Q: The target is a YCII-related domain-containing protein from Streptomyces, possibly a single domain of it: MYLVHAQFAPPAVGGMWGEEMHLAGEEIRRDPRVQHVSCHPDGPSGPVLGVFVLARTVEAAEEQVAELCHTALRASPGLSGWRLARCEVVLSVLS

The starting design is a 93-residue minibinder: MSEEEIEAEREKQTTKNFIAVTKVFLSLYGDDPENKELIKELRKLLKELKKLYKEVMEDDEDLEEKFKEIEKLMDEMEEIMFQVRVNRRKRNQ

In silico complex, binder last:
Amino acid sequence: MYLVHAQFAPPAVGGMWGEEMHLAGEEIRRDPRVQHVSCHPDGPSGPVLGVFVLARTVEAAEEQVAELCHTALRASPGLSGWRLARCEVVLSVLS
Amino acid sequence: MSEEEIEAEREKQTTKNFIAVTKVFLSLYGDDPENKELIKELRKLLKELKKLYKEVMEDDEDLEEKFKEIEKLMDEMEEIMFQVRVNRRKRNQ
Repeated sequence: MYLVHAQFAPPAVGGMWGEEMHLAGEEIRRDPRVQHVSCHPDGPSGPVLGVFVLARTVEAAEEQVAELCHTALRASPGLSGWRLARCEVVLSVLS
Repeated sequence: MSEEEIEAEREKQTTKNFIAVTKVFLSLYGDDPENKELIKELRKLLKELKKLYKEVMEDDEDLEEKFKEIEKLMDEMEEIMFQVRVNRRKRNQ
């Protein structure tokens, strides 16, 4: 069980955290490996999605969340120019 | 199982896992004096979350309403954990 922080960067010109980022979070939550998604729009280096994910390793957790985030960005026209800047495991719970 | 029962079991498992994650967080950061008030609030919300978890495990009444309250608690608790980590990064810069 891993908490992954996916930090996003806005386009060079404009870009605001809005309903479309919340909808992207909901799309990510639909994956059966994802247990919860939290939104942190006011992160110091940009907005963050906190993703609780089931994975076997730290590397797998980060890869899965990054893939889900890239897919959500590609599927969301209102997020054009947004990119995933960082994707890191911040907590791990070994069972 | 019906669709409703499958979703309820998934939400129970999610809640159990979130409690475990929060306990790990507290073992790592629970004694940080810079974040004393945030940690105090997190412990309070964890106690509330454990109480609601026990209720949904023991009784099938009002599960949808109780899981809505659980989701709200988890969002508040993760916001606290996020802020604690932000404050620690600022200190280490």

Where do they meet?

A: Binder helices 1 and 3 lie across the target's strands. There the target offers nonpolar L3, F52, L91 and V93 alongside polar Q35, H36, S38 and H40. All structures and binding effects here are calculated, and would need checking by experiment. Each mutant is compared with its parent, the best design so far.

Q: What does F82A in binder helix 3 do?

A: The predicted effect is strongly negative. F82 rests against target H5, H40, G43 and V48, a surface that alanine is probably too small to cover. The mutant has no reliable bound model.

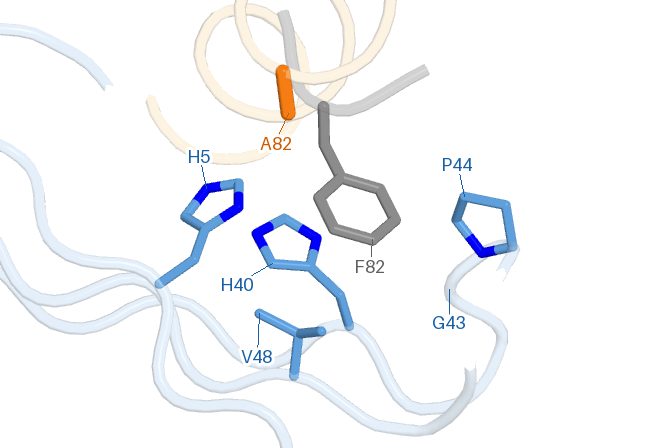
F82A, with the old side chain gray, the new one orange, and target H5, H40, G43, P44 and V48 blue. These views use one predicted model apiece and draw its polar contacts as dashes; the description keeps to bonds found in a majority of the models.

Q: And M74T, on the same helix?

A: It comes out far behind in the prediction. M74 lies against target H36, which short, branched threonine may fail to reach, though the mutant's placement is uncertain.

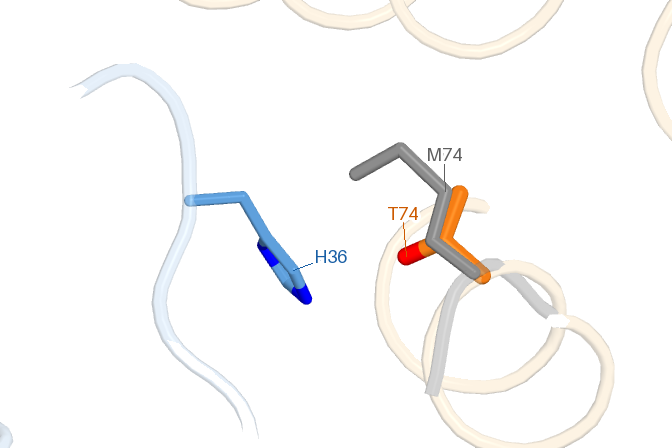
M74T beside target H36.

Q: What about its neighbor, with D75L?

A: Predicted affinity is lower. D75 hydrogen-bonds to target H36 and S38, which leucine's side chain cannot do. That is a plausible cause, but there is no dependable structure to check.

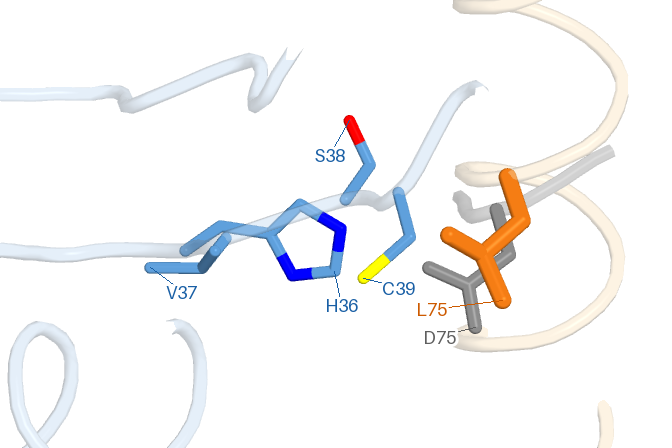
D75L with target H36 through C39.

Q: How does T14I in helix 1 fare?

A: The calculation favors it, and it becomes the parent. Both residues sit against target Q35, so the gain may come from a less polar side chain at an existing contact.

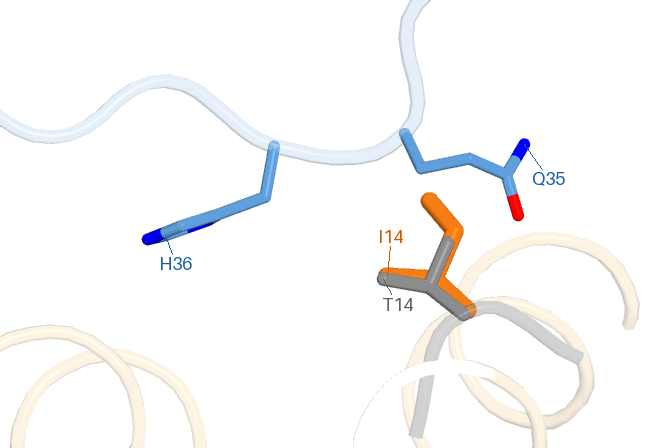
T14I with target Q35 and H36.

Q: What happens with Q13Y?

A: It is expected to reduce affinity sharply. Binder Q13 has no lasting target contact and the mutant cannot be placed reliably, so the contacts leave this unexplained.

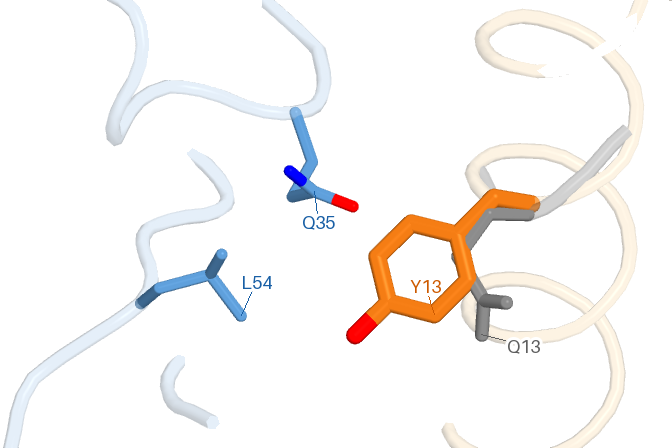
Q13Y with target Q35 and L54.

Q: And F18Q?

A: The calculation strongly disfavors it. Binder F18 meets target F52, and a polar amide is probably a poor partner for that ring. How the mutant would sit is unclear.

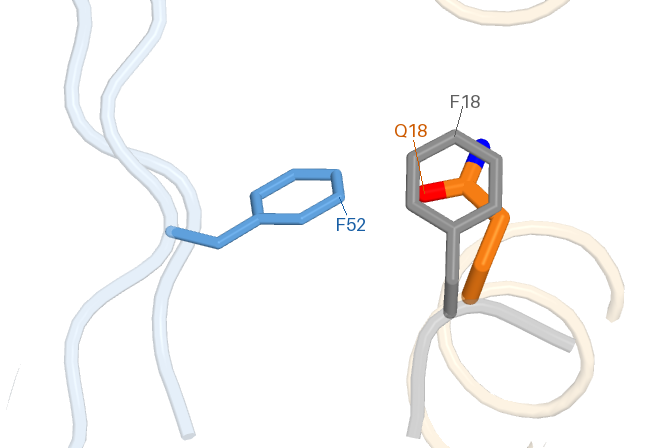
F18Q beside target F52.

Q: What does A20K do?

A: The predicted effect is positive, and K20 is carried forward. Alanine and lysine both only graze target V93, so the contacts offer no clear reason.

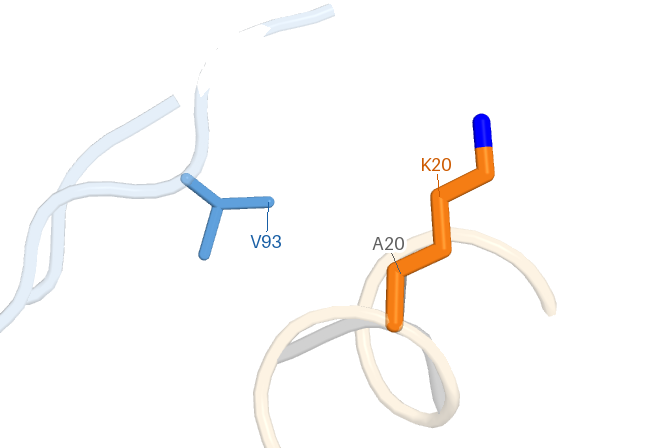
A20K near target V93.

Q: What if position 14 changes again, with I14A?

A: Predicted affinity is about the same, so I14 stays. Alanine still touches target Q35, while binder R10 gains hydrogen bonds to the backbone of target R29 and D31. Either bulk matters little here or those bonds make up for its loss.

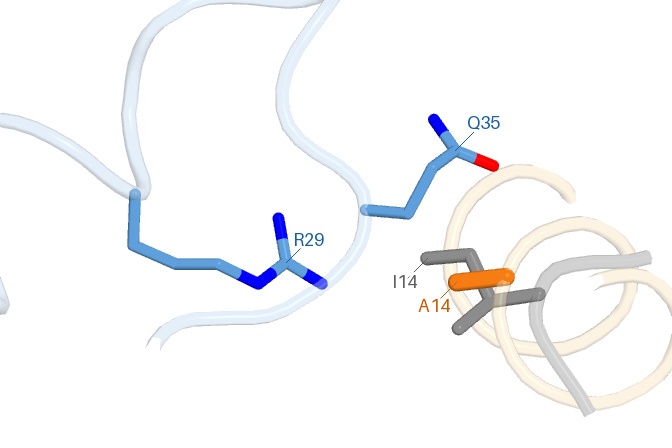
I14A with target R29 and Q35.

Q: How about E78M in helix 3?

A: It comes out far ahead in the prediction and becomes the parent. Glutamate lies against target S38 and H40, whereas methionine meets H36, S38 and G50. Glycine leaves room on a strand's surface, which flexible methionine may fill without the cost of burying a charge.

Elsewhere, binder N17 gains contact with target F52, and binder R85 forms a salt bridge with target E88. Target M1 now touches binder K20 instead of V21.

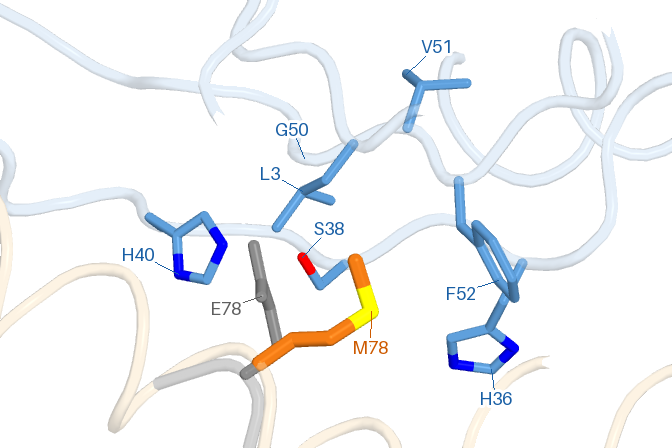
E78M with target residues including H36, S38, H40 and G50.

Q: What about V21L, L42M, D62G and E71D together?

A: The set is expected to enhance affinity, and all four are kept. Binder V21 touches target F52 and V93, and the longer leucine also reaches L3 and L91. D71 retains the parent's contact with target H36 and adds a salt bridge to target R29. Binder positions 42, in helix 2, and 62, in a loop, make no persistent target contact before or after, and K20 loses target V93. Fuller nonpolar packing and the charge pair may both help, but no substitution can be credited alone.

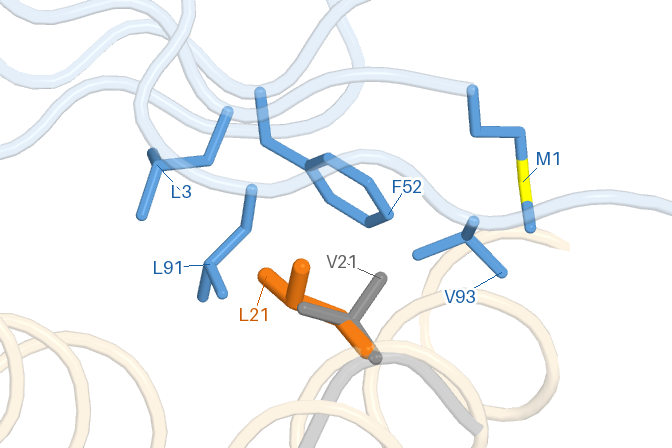
V21L with target M1, L3, F52, L91 and V93.

Q: How does N17F fare?

A: Predicted affinity is lower. Phenylalanine keeps target M1 and F52 and adds S95, but gives up the hydrogen bond to target Q35. Binder K20 also shifts from target M1 to V93, and binder V24 loses target V93. The ring apparently does not repay these losses.

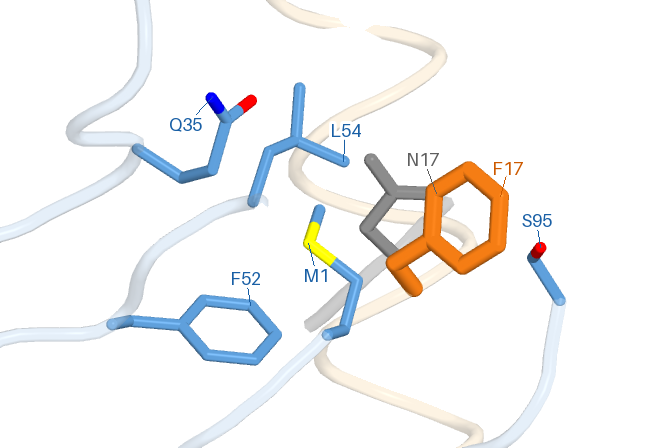
N17F with target M1, Q35, F52, L54 and S95.

Q: And the combination of I14L, F18L, L21F and F25V?

A: Its predicted effect is strongly negative. Binder L14 and L18 still meet target Q35 and F52, respectively, and F21 adds target M1 and Y2 to leucine's contacts. V25 only brushes target L91, which F25 rests against, and binder Y29 picks up that contact. The reshaped face may fit less well despite its new contacts, though the cause cannot be pinned on one substitution.

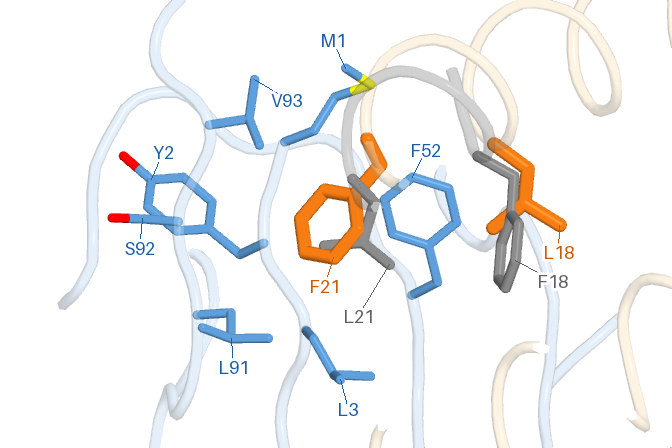
L21F and F18L with target residues including M1, Y2, L3, F52 and L91.

Q: What does E79Q do?

A: The prediction is essentially unchanged, and E79 stays. Both side chains hydrogen-bond to target H40, suggesting that the charge is dispensable.

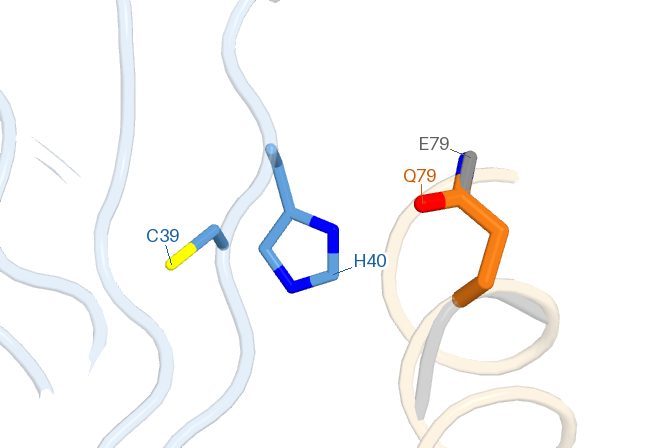
E79Q with target C39 and H40.

Q: And R85K?

A: The predicted effect is neutral, so the parent stands. Lysine, also positively charged, preserves both the salt bridge to target E88 and the contact with target V90.

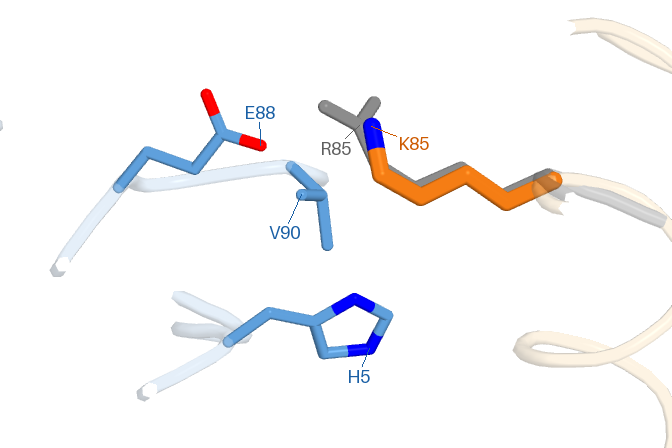
R85K with target H5, E88 and V90.

Q: What happens with F18I?

A: It comes out about level in the prediction and is not kept. Isoleucine still meets target F52, and binder E79 gains packing against target H40. Taken with F18Q, this suggests that position 18 needs nonpolar character more than a ring.

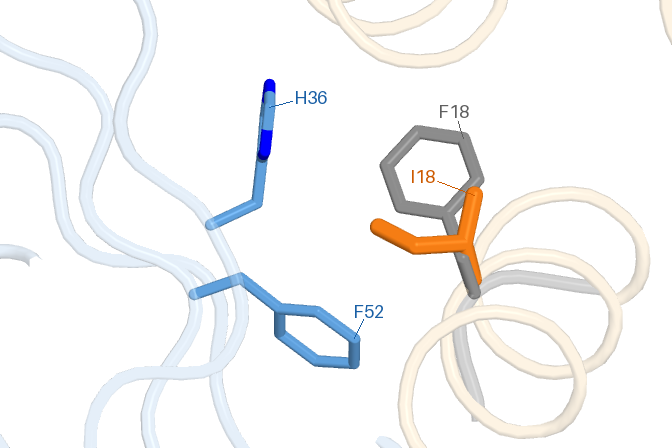
F18I with target H36 and F52.

Q: How about D71Y?

A: Predicted affinity hardly moves, and D71 remains. Tyrosine loses the salt bridge to target R29 but stays against target H36. The bridge may be worth little, or the ring may compensate.

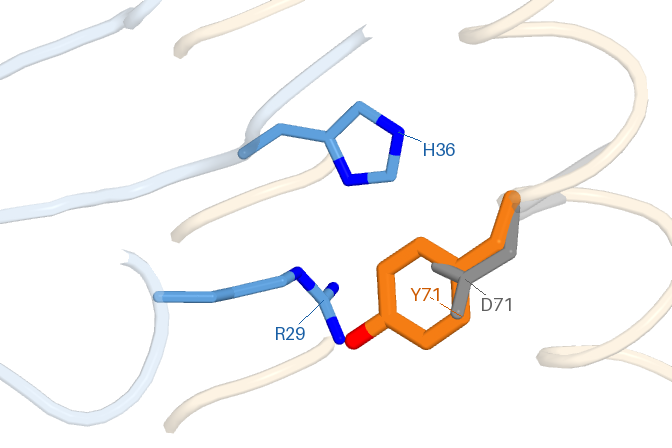
D71Y with target R29 and H36.

Q: And R85H?

A: The calculation has no real preference, so R85 stays. Histidine keeps target V90 and trades the salt bridge with target E88 for contact with target H5. Binder V24 and M81 gain contacts with target L91 and L3, respectively, perhaps offsetting the lost bridge.

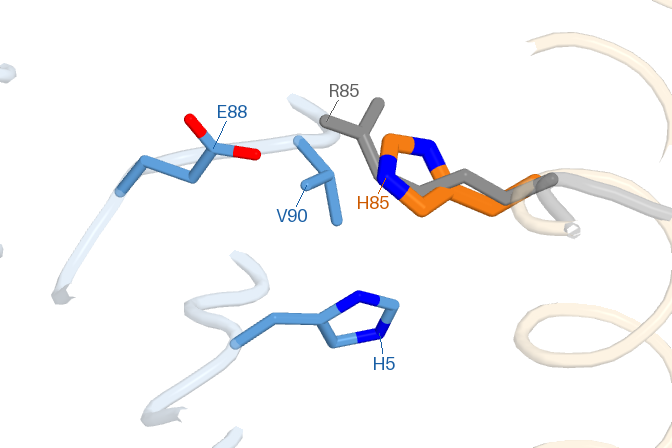
R85H with target H5, E88 and V90.

Q: Which design is best overall?

A: The one carrying T14I, A20K, V21L, L42M, D62G, E71D and E78M. It is far ahead of the start in the prediction, with a confidently modelled interface: MSEEEIEAEREKQITKNFIKLTKVFLSLYGDDPENKELIKEMRKLLKELKKLYKEVMEDDEGLEEKFKEIDKLMDEMMEIMFQVRVNRRKRNQ

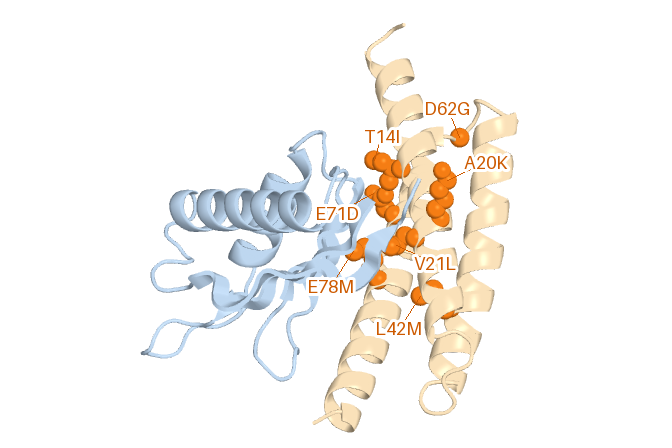
The final complex, with the target pale blue, the binder pale orange, and side chains that differ from the start as orange spheres.

Q: What does this target want from a binder?

A: On helix 3, the predictions favor methionine at 78 over target S38 and G50, methionine at 74 against target H36, and a large ring at 82 by target H5 and H40. They also favor a hydrogen-bonding residue at 75. Positions 71, 79 and 85 are more forgiving, each tolerating a replacement without its charge.

On helix 1, they favor nonpolar side chains at 14 and 18, asparagine at 17 to bond with target Q35, and lysine at 20. Leucine at 21 and phenylalanine at 25 appear to suit the patch around target L91, though that evidence comes only from combined substitutions.

The predictions argue against shrinking 74 or 82, making 18 polar, placing tyrosine at 13, or trading the hydrogen bonds at 17 and 75 for nonpolar bulk.